# Side-chain swaps in a minibinder for dihydrouridine synthase

The target was dihydrouridine synthase from Candidatus Saccharibacteria, possibly a single domain of it.

Target sequence: MIGRGVFANPFCFQEDHKPSKQELISLLTYHLELFDQYQAELGRPFETLKRFFKVYIRDFDGASDLRFALMNSTSTAEVRKLLETEHLRLD

Starting binder: ESRRLRRMKRAVKEMKREMEREEGEDSEELRRLKMIASLLEAEIDEAEEEEEEEDESAIEDLLFALMILMMAFAKHIGAAIGASLLSIIASIA

The predicted pose of the binder on its target:
């Protein structure tokens, strides 16, 4: 839409928000960046991230296979590689 | 345990309110933060419903995720509001 959003929806935050596969992968990637960024201050082990893989990686074809691969990871670098590969894959 | 989860739920709701107020023309980072906050809220809700079976390490993992989310969001808001949100998180520990 080229026009301005003059009629802003006052409840835009109430829209049904259903992230795509690509968006979910991007969010997990961002979570990893934040984890790494604050790791030195807060000191939580990499293993504590594994609880969150199911939070992001769900409700799309291939999600179970991706989760299995992620659960076998031993570092954020390995997780990042797996996510990058999957992000480039066509739906 | 259940009190910590209720406080965490309140904290994430308050952070989401502040995220909506920070709404200038959006940044992609703020949009991502809003979406992650919604996902964490859902996890906290689920944990709250299963509080008897929730182990302590799961609650600590959720609290840690909420802490890093709030630290990232603090970059987008005024110092007083950021300190208030971080104070809420500190009270849960």
């Amino acid at each position: 839409m080229i026009g301005r959003g003059v009629f802003a929806n006052p409840f835009c935050f109430q829209e049904d928000h259903k992230p795509s596969k690509q968006e979910l992968i991007s969010l997990l990637t961002y979570h990893l960046e934040l984890f790494d960024q604050y790791q030195a201050e807060l000191g939580r082990p990499f293993e504590t991230l594994k609880r969150f893989f199911k939070v992001y990686i769900r409700d799309f074809d291939g999600a179970s296979d991706l989760r299995f691969a992620l659960m076998n990871s031993t570092s954020t670098a390995e997780v990042r590689k797996l996510l990058e590969t999957e992000h480039l894959r066509l739906d | 345990e259940s009190r910590r989860l209720r406080r965490m739920k309140r904290a994430v709701k308050e952070m989401k309110r502040e995220m909506e107020r920070e709404e200038g023309e959006d940044s992609e980072e703020l949009r991502r933060l809003k979406m992650i906050a919604s996902l964490l809220e859902a996890e906290i809700d689920e944990a709250e419903e299963e509080e008897e079976e929730e182990d302590e390490s799961a609650i600590e993992d959720l609290l840690f995720a909420l802490m890093i989310l709030m630290m990232a969001f603090a970059k987008h808001i005024g110092a007083a509001i950021g300190a208030s949100l971080l104070s809420i998180i500190a009270s849960i520990a």

All structures and outcomes came from comparing computer predictions, and none was measured.

## 1. Positions 1 and 32

Swapping the binder's Glu1 to Ser and Arg32 to Leu made predicted binding far weaker. Glu1 had no lasting contact with the target, whereas Arg32 had rested against the target's Leu27 and Tyr30. The variant could not be placed reliably, so Arg32 was the likelier cause only by inference.

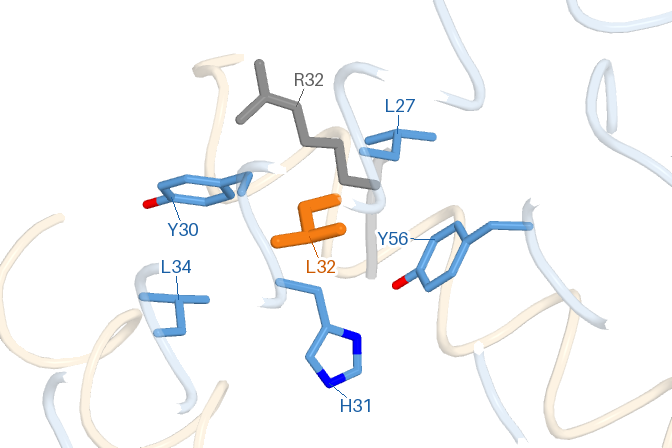
Arg32 to Leu near Leu27 and Tyr30, with the old side chain gray, the new one orange and target residues blue. These views use one predicted model apiece and draw its polar contacts as dashes; the description keeps to bonds found in a majority of the models.

## 2. Positions 35 and 61

With Met35 to Tyr and Asp61 to Trp, predicted affinity decreased sharply. Tyr35 kept the target's Leu27 but lost Pro19. Trp61 lay against the target's Arg51, Phe52 and Val55, but a neutral ring could not replace the aspartate's salt bridges to Arg44 and Arg51. The binder's Leu40 and Leu62 also left Phe52, suggesting that the added bulk disturbed nearby packing.

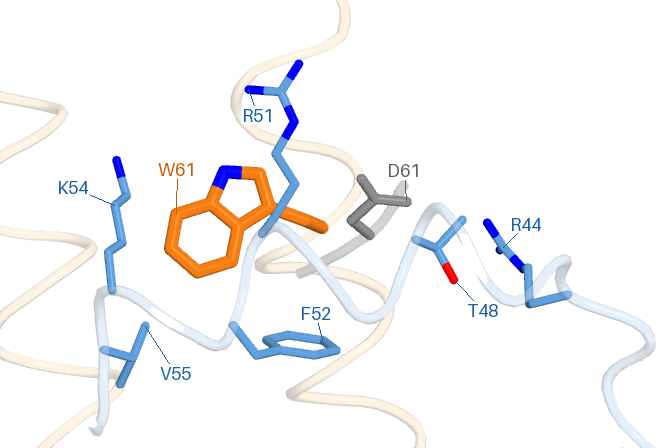
Asp61 to Trp with the target's Arg44, Arg51, Phe52 and Val55.

## 3. Positions 33 and 65

Leu33 to Lys together with Ala65 to Ile weakened predicted binding. Lys33 stayed against the target's Tyr30 and added a hydrogen bond, while Ile65 reached His31 as well as Phe52. However, the binder's Leu40, Ile68 and Ala72 lost the target's Phe52, Phe35 and Leu34, respectively. The branched isoleucine may have crowded a spot suited to alanine.

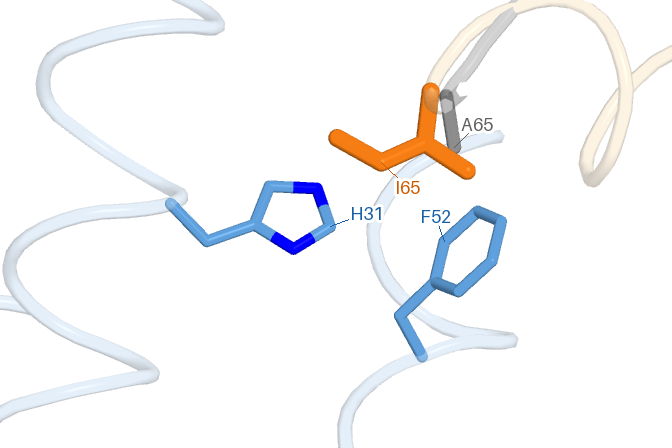
Ala65 to Ile beside the target's His31 and Phe52.

## 4. Positions 43 and 61

The variant carrying Glu43 to Arg and Asp61 to Glu had decreased predicted affinity. Arg43 still touched the target's Val55. Glu61 kept the salt bridge to Arg51 but lost Arg44 and Thr48, and a new bridge from the binder's Glu46 to the target's Arg58 did not compensate. Side-chain length at 61 may have mattered as well as charge.

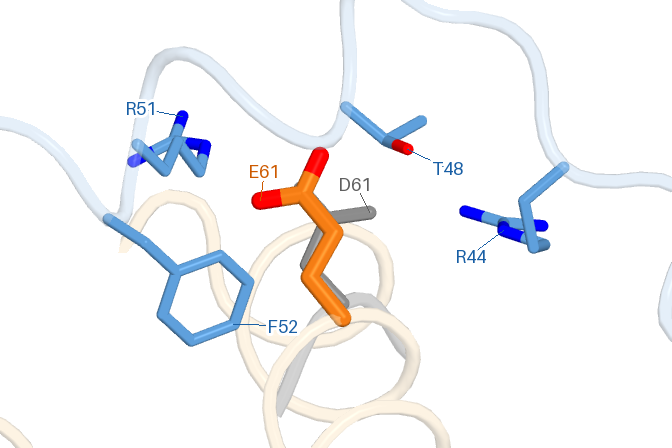
Asp61 to Glu among the target's Arg44, Thr48, Arg51 and Phe52.

## 5. Positions 58 and 67

Swapping Ala58 to Leu and Met67 to Arg made predicted binding stronger. Alanine had only grazed the target's Arg51, whereas the longer leucine settled against it. Arg67 retained methionine's contact with the target's Leu42, although the binder's Met71 lost it. The binder's Ser57 also gained a hydrogen bond to Arg51, and its Glu60 a salt bridge to Arg44. Neither swap could be credited alone, and both entered the parent sequence.

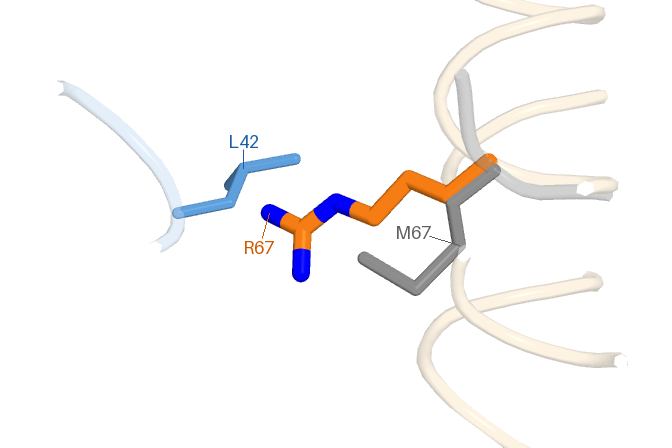
Met67 to Arg next to the target's Leu42.

## 6. Position 68

Predicted affinity decreased when Ile68 was swapped to Val. Isoleucine had touched the target's Leu34, Phe35 and Tyr38, and valine, a carbon smaller, missed Phe35. The binder's Glu60 also lost its bridge to Arg44. Valine probably left this hydrophobic patch underfilled.

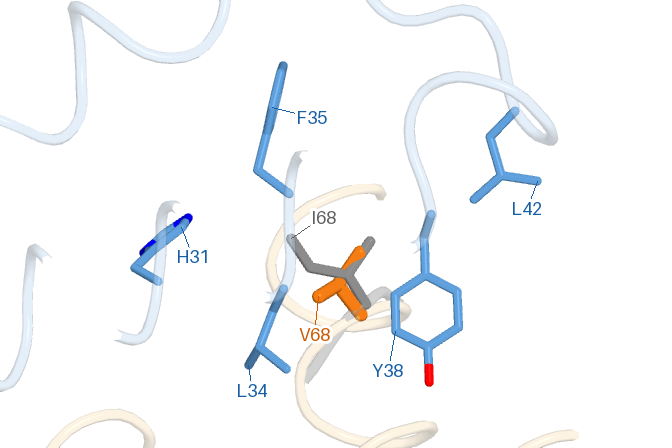
Ile68 to Val facing the target's Leu34, Phe35 and Tyr38.

## 7. Positions 23 and 31

Changing the binder's Glu23 to Met and Arg31 to Met gave weaker predicted binding. Its residue 23, in a loop, made no consistent target contact before or after. Arg31 had formed a salt bridge with the target's own Glu23, which uncharged methionine could not do, and the binder's Met35 lost touch with that glutamate too. Losing this charge pair plausibly explained the decrease.

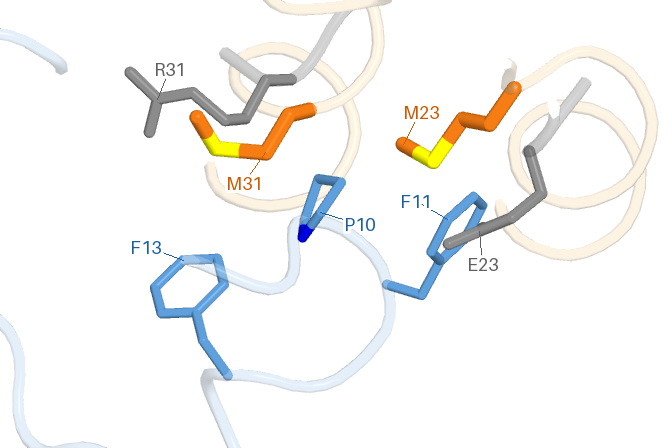
Arg31 to Met and Glu23 to Met, with the old binder overlaid on the new pose and the target's Pro10, Phe11 and Phe13 drawn.

## 8. Position 60

Glu60 to Ala increased predicted affinity. The glutamate had formed a salt bridge with the target's Arg44, which alanine scarcely reached, so the contacts did not explain the gain. The bridge may have been worth little with the binder's Asp61 already paired to that arginine, and alanine generally favors a helix. The swap joined the parent sequence.

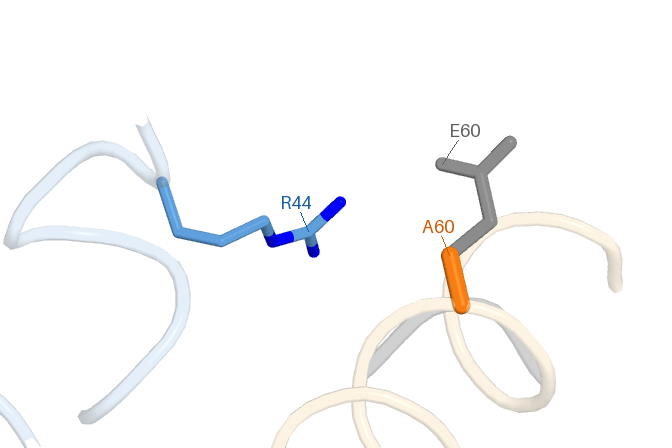
Glu60 to Ala near the target's Arg44.

## 9. Positions 40 and 71

Leu40 to Val with Met71 to Arg left predicted binding much weaker. Leucine had leaned on the target's Phe52, but the shorter valine found no stable partner. Arg71 kept the target's Tyr38 and added a salt bridge to Glu41, while the binder's Leu39 picked up Val55. These gains apparently failed to offset the lost packing or the cost of bringing a charge beside Tyr38.

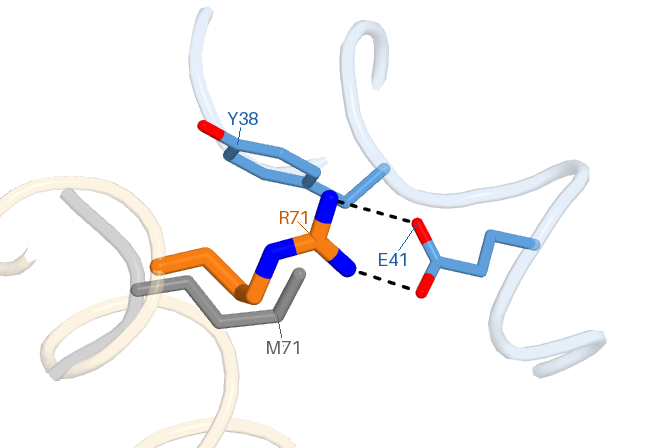
Met71 to Arg with the target's Tyr38 and Glu41.

## 10. Positions 35 and 43

Predicted affinity decreased with Met35 to Phe and Glu43 to Lys. Phe35 kept the target's Leu27 but traded Pro19 and Glu23 for His17. Lys43 stayed on the target's Val55 but lost the salt bridge that Glu43 made with Lys54 in the parent sequence, leaving like charges close together. This echoed the earlier variants with a ring at 35 or a positive charge at 43, though neither change was isolated.

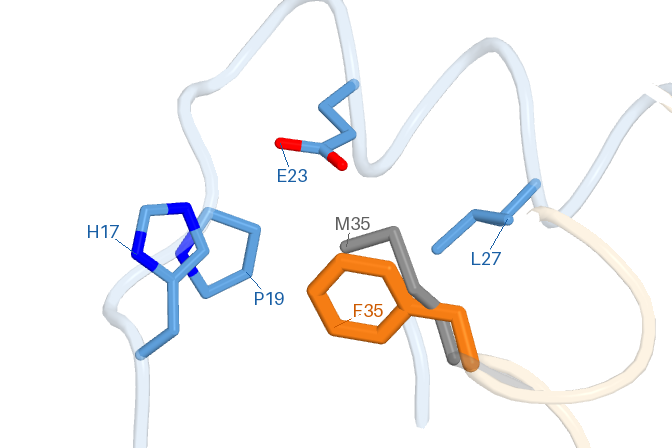
Met35 to Phe among the target's His17, Pro19, Glu23 and Leu27.

## 11. Positions 36 and 58

Swapping Ile36 to Tyr and Leu58 to Glu caused a large decrease in predicted affinity. Ile36 had nestled against the target's Leu27 and Tyr30, and Leu58 against Arg51. No dependable bound arrangement emerged, so the new contacts were unknown. Tyrosine may have been too bulky, or glutamate a poor substitute for leucine's nonpolar surface.

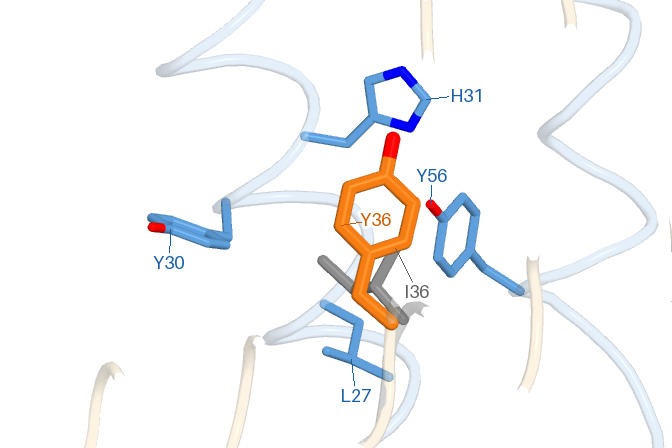
Ile36 to Tyr near the target's Leu27, Tyr30, His31 and Tyr56.

## 12. Positions 40 and 67

Leu40 to Val, now paired with Arg67 to Trp, weakened predicted binding. Val40 again lost the target's Phe52. Trp67 kept the target's Leu42 and added Tyr38, but the binder's Ile68 slipped off Phe35. Both variants containing Val40 fared worse, which implicated the shorter side chain without isolating it.

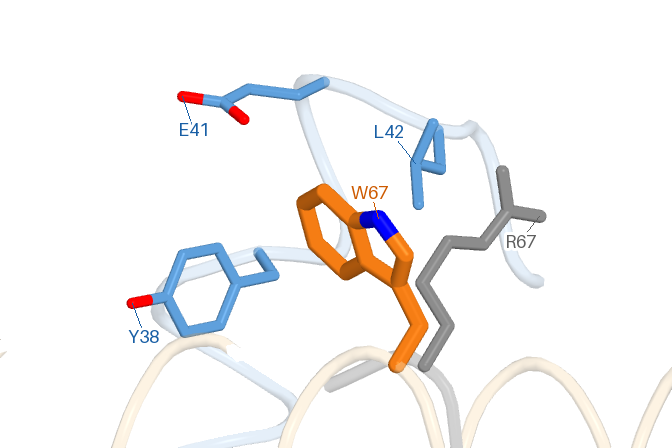
Arg67 to Trp beside the target's Tyr38, Glu41 and Leu42.

## 13. Position 32

Arg32 to Lys left predicted affinity essentially unchanged. Lysine lay along the target's Leu27 and Tyr30 as arginine had, although the binder's Glu29 lost its hydrogen bond to Tyr30. Either long, positively charged side chain seemed adequate. The parent sequence kept arginine.

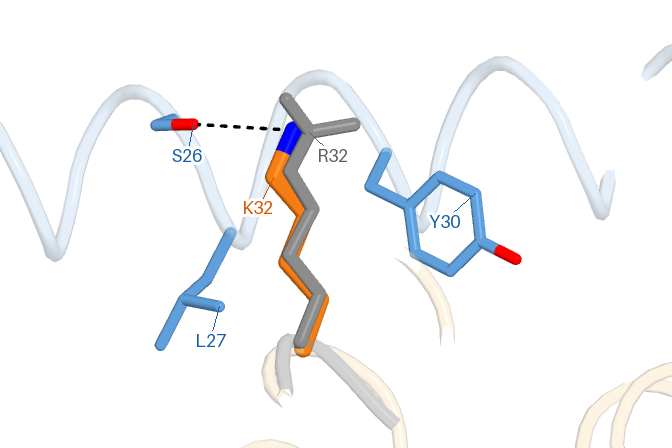
Arg32 to Lys by the target's Ser26, Leu27 and Tyr30.

## 14. Position 72

With Ala72 swapped to Phe, predicted binding was weaker. The ring kept alanine's contact with the target's Leu34 and added Tyr30, so lost contacts offered no explanation. The site may have had too little room for a large side chain.

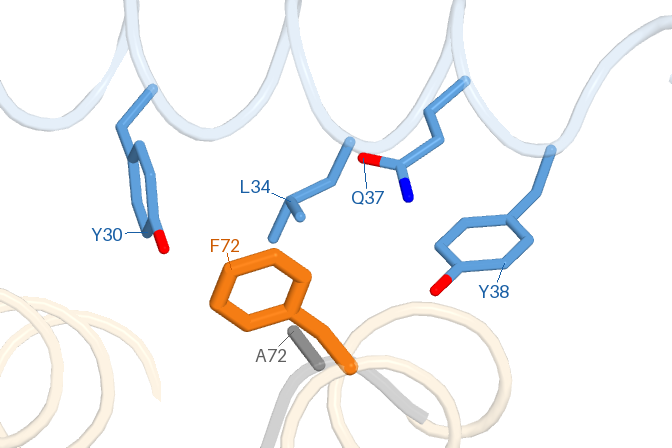
Ala72 to Phe among the target's Tyr30, Leu34, Gln37 and Tyr38.

## 15. Position 32

Arg32 to Tyr decreased predicted affinity. Tyrosine retained the target's Leu27 and Tyr30 and also touched Ser26, so packing alone did not account for the result. Taken with the leucine and lysine variants, it suggested a preference for a flexible chain with a positive tip.

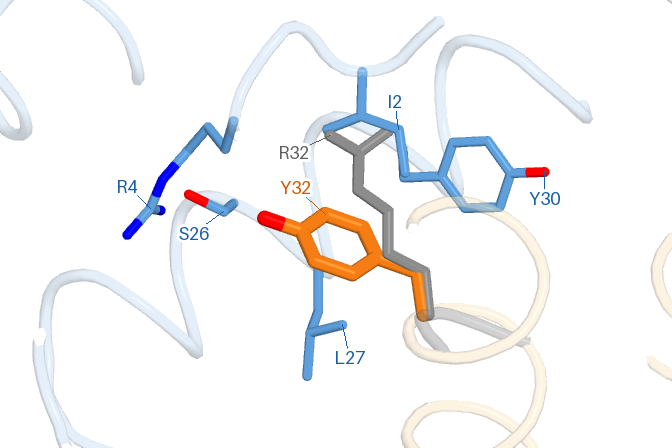
Arg32 to Tyr with the target's Ser26, Leu27 and Tyr30, the old binder overlaid on the new pose.

## 16. Position 68

After Ile68 to Leu, predicted binding was about as strong as before. Leucine, the same size as isoleucine, covered the target's Leu34, Phe35 and Tyr38 as well. Set beside the valine variant, this suggested that volume mattered more than branching. The parent sequence kept isoleucine.

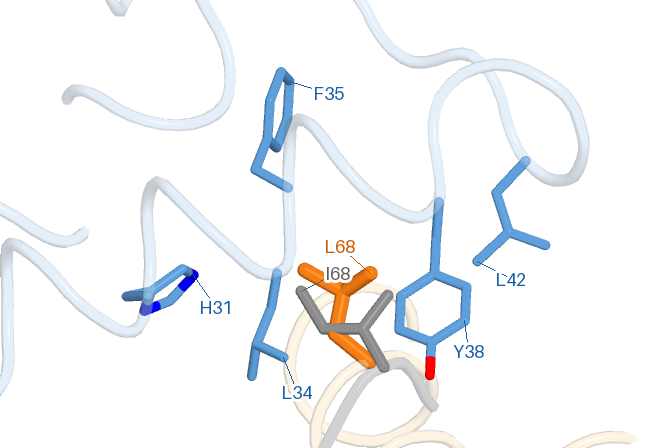
Ile68 to Leu facing the target's Leu34, Phe35 and Tyr38.

## What the predictions favored

The best design came from variant 8 and carried Ala58 to Leu, Glu60 to Ala and Met67 to Arg. Its interface was modelled with confidence, and its predicted binding was stronger than the starting binder's.

Final binder: ESRRLRRMKRAVKEMKREMEREEGEDSEELRRLKMIASLLEAEIDEAEEEEEEEDESLIADLLFALRILMMAFAKHIGAAIGASLLSIIASIA

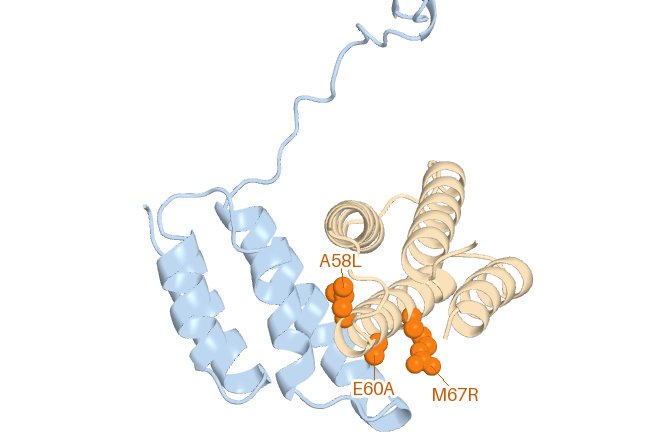
The final complex, with the target pale blue, the binder pale orange and the changed side chains as orange spheres.

The binder's second and third helices carried the interface, and the predictions favored aliphatic side chains against the target's hydrophobic residues. These were Met35 and Ile36 on Leu27, Leu40 on Phe52, and Ile or Leu at 68 on Leu34, Phe35 and Tyr38. The binder's Leu62 and Phe64, never varied, also covered Phe52 and Phe35, respectively. Alanine was preferred at binder positions 60 and 72, and probably 65, while Leu58 and Arg67 helped as a pair.

Charge was favored at particular binder sites: Asp61 between the target's Arg44 and Arg51, Glu43 near its Lys54, Arg31 near its Glu23, and Arg or Lys at 32 along its Leu27 and Tyr30.

The predictions argued against valine at 40 or 68, new aromatic rings at 32, 35, 36, 61, 67 or 72, and positive charge at 43, although much of that evidence came from paired swaps. An extra contact or salt bridge was no guarantee of stronger predicted binding.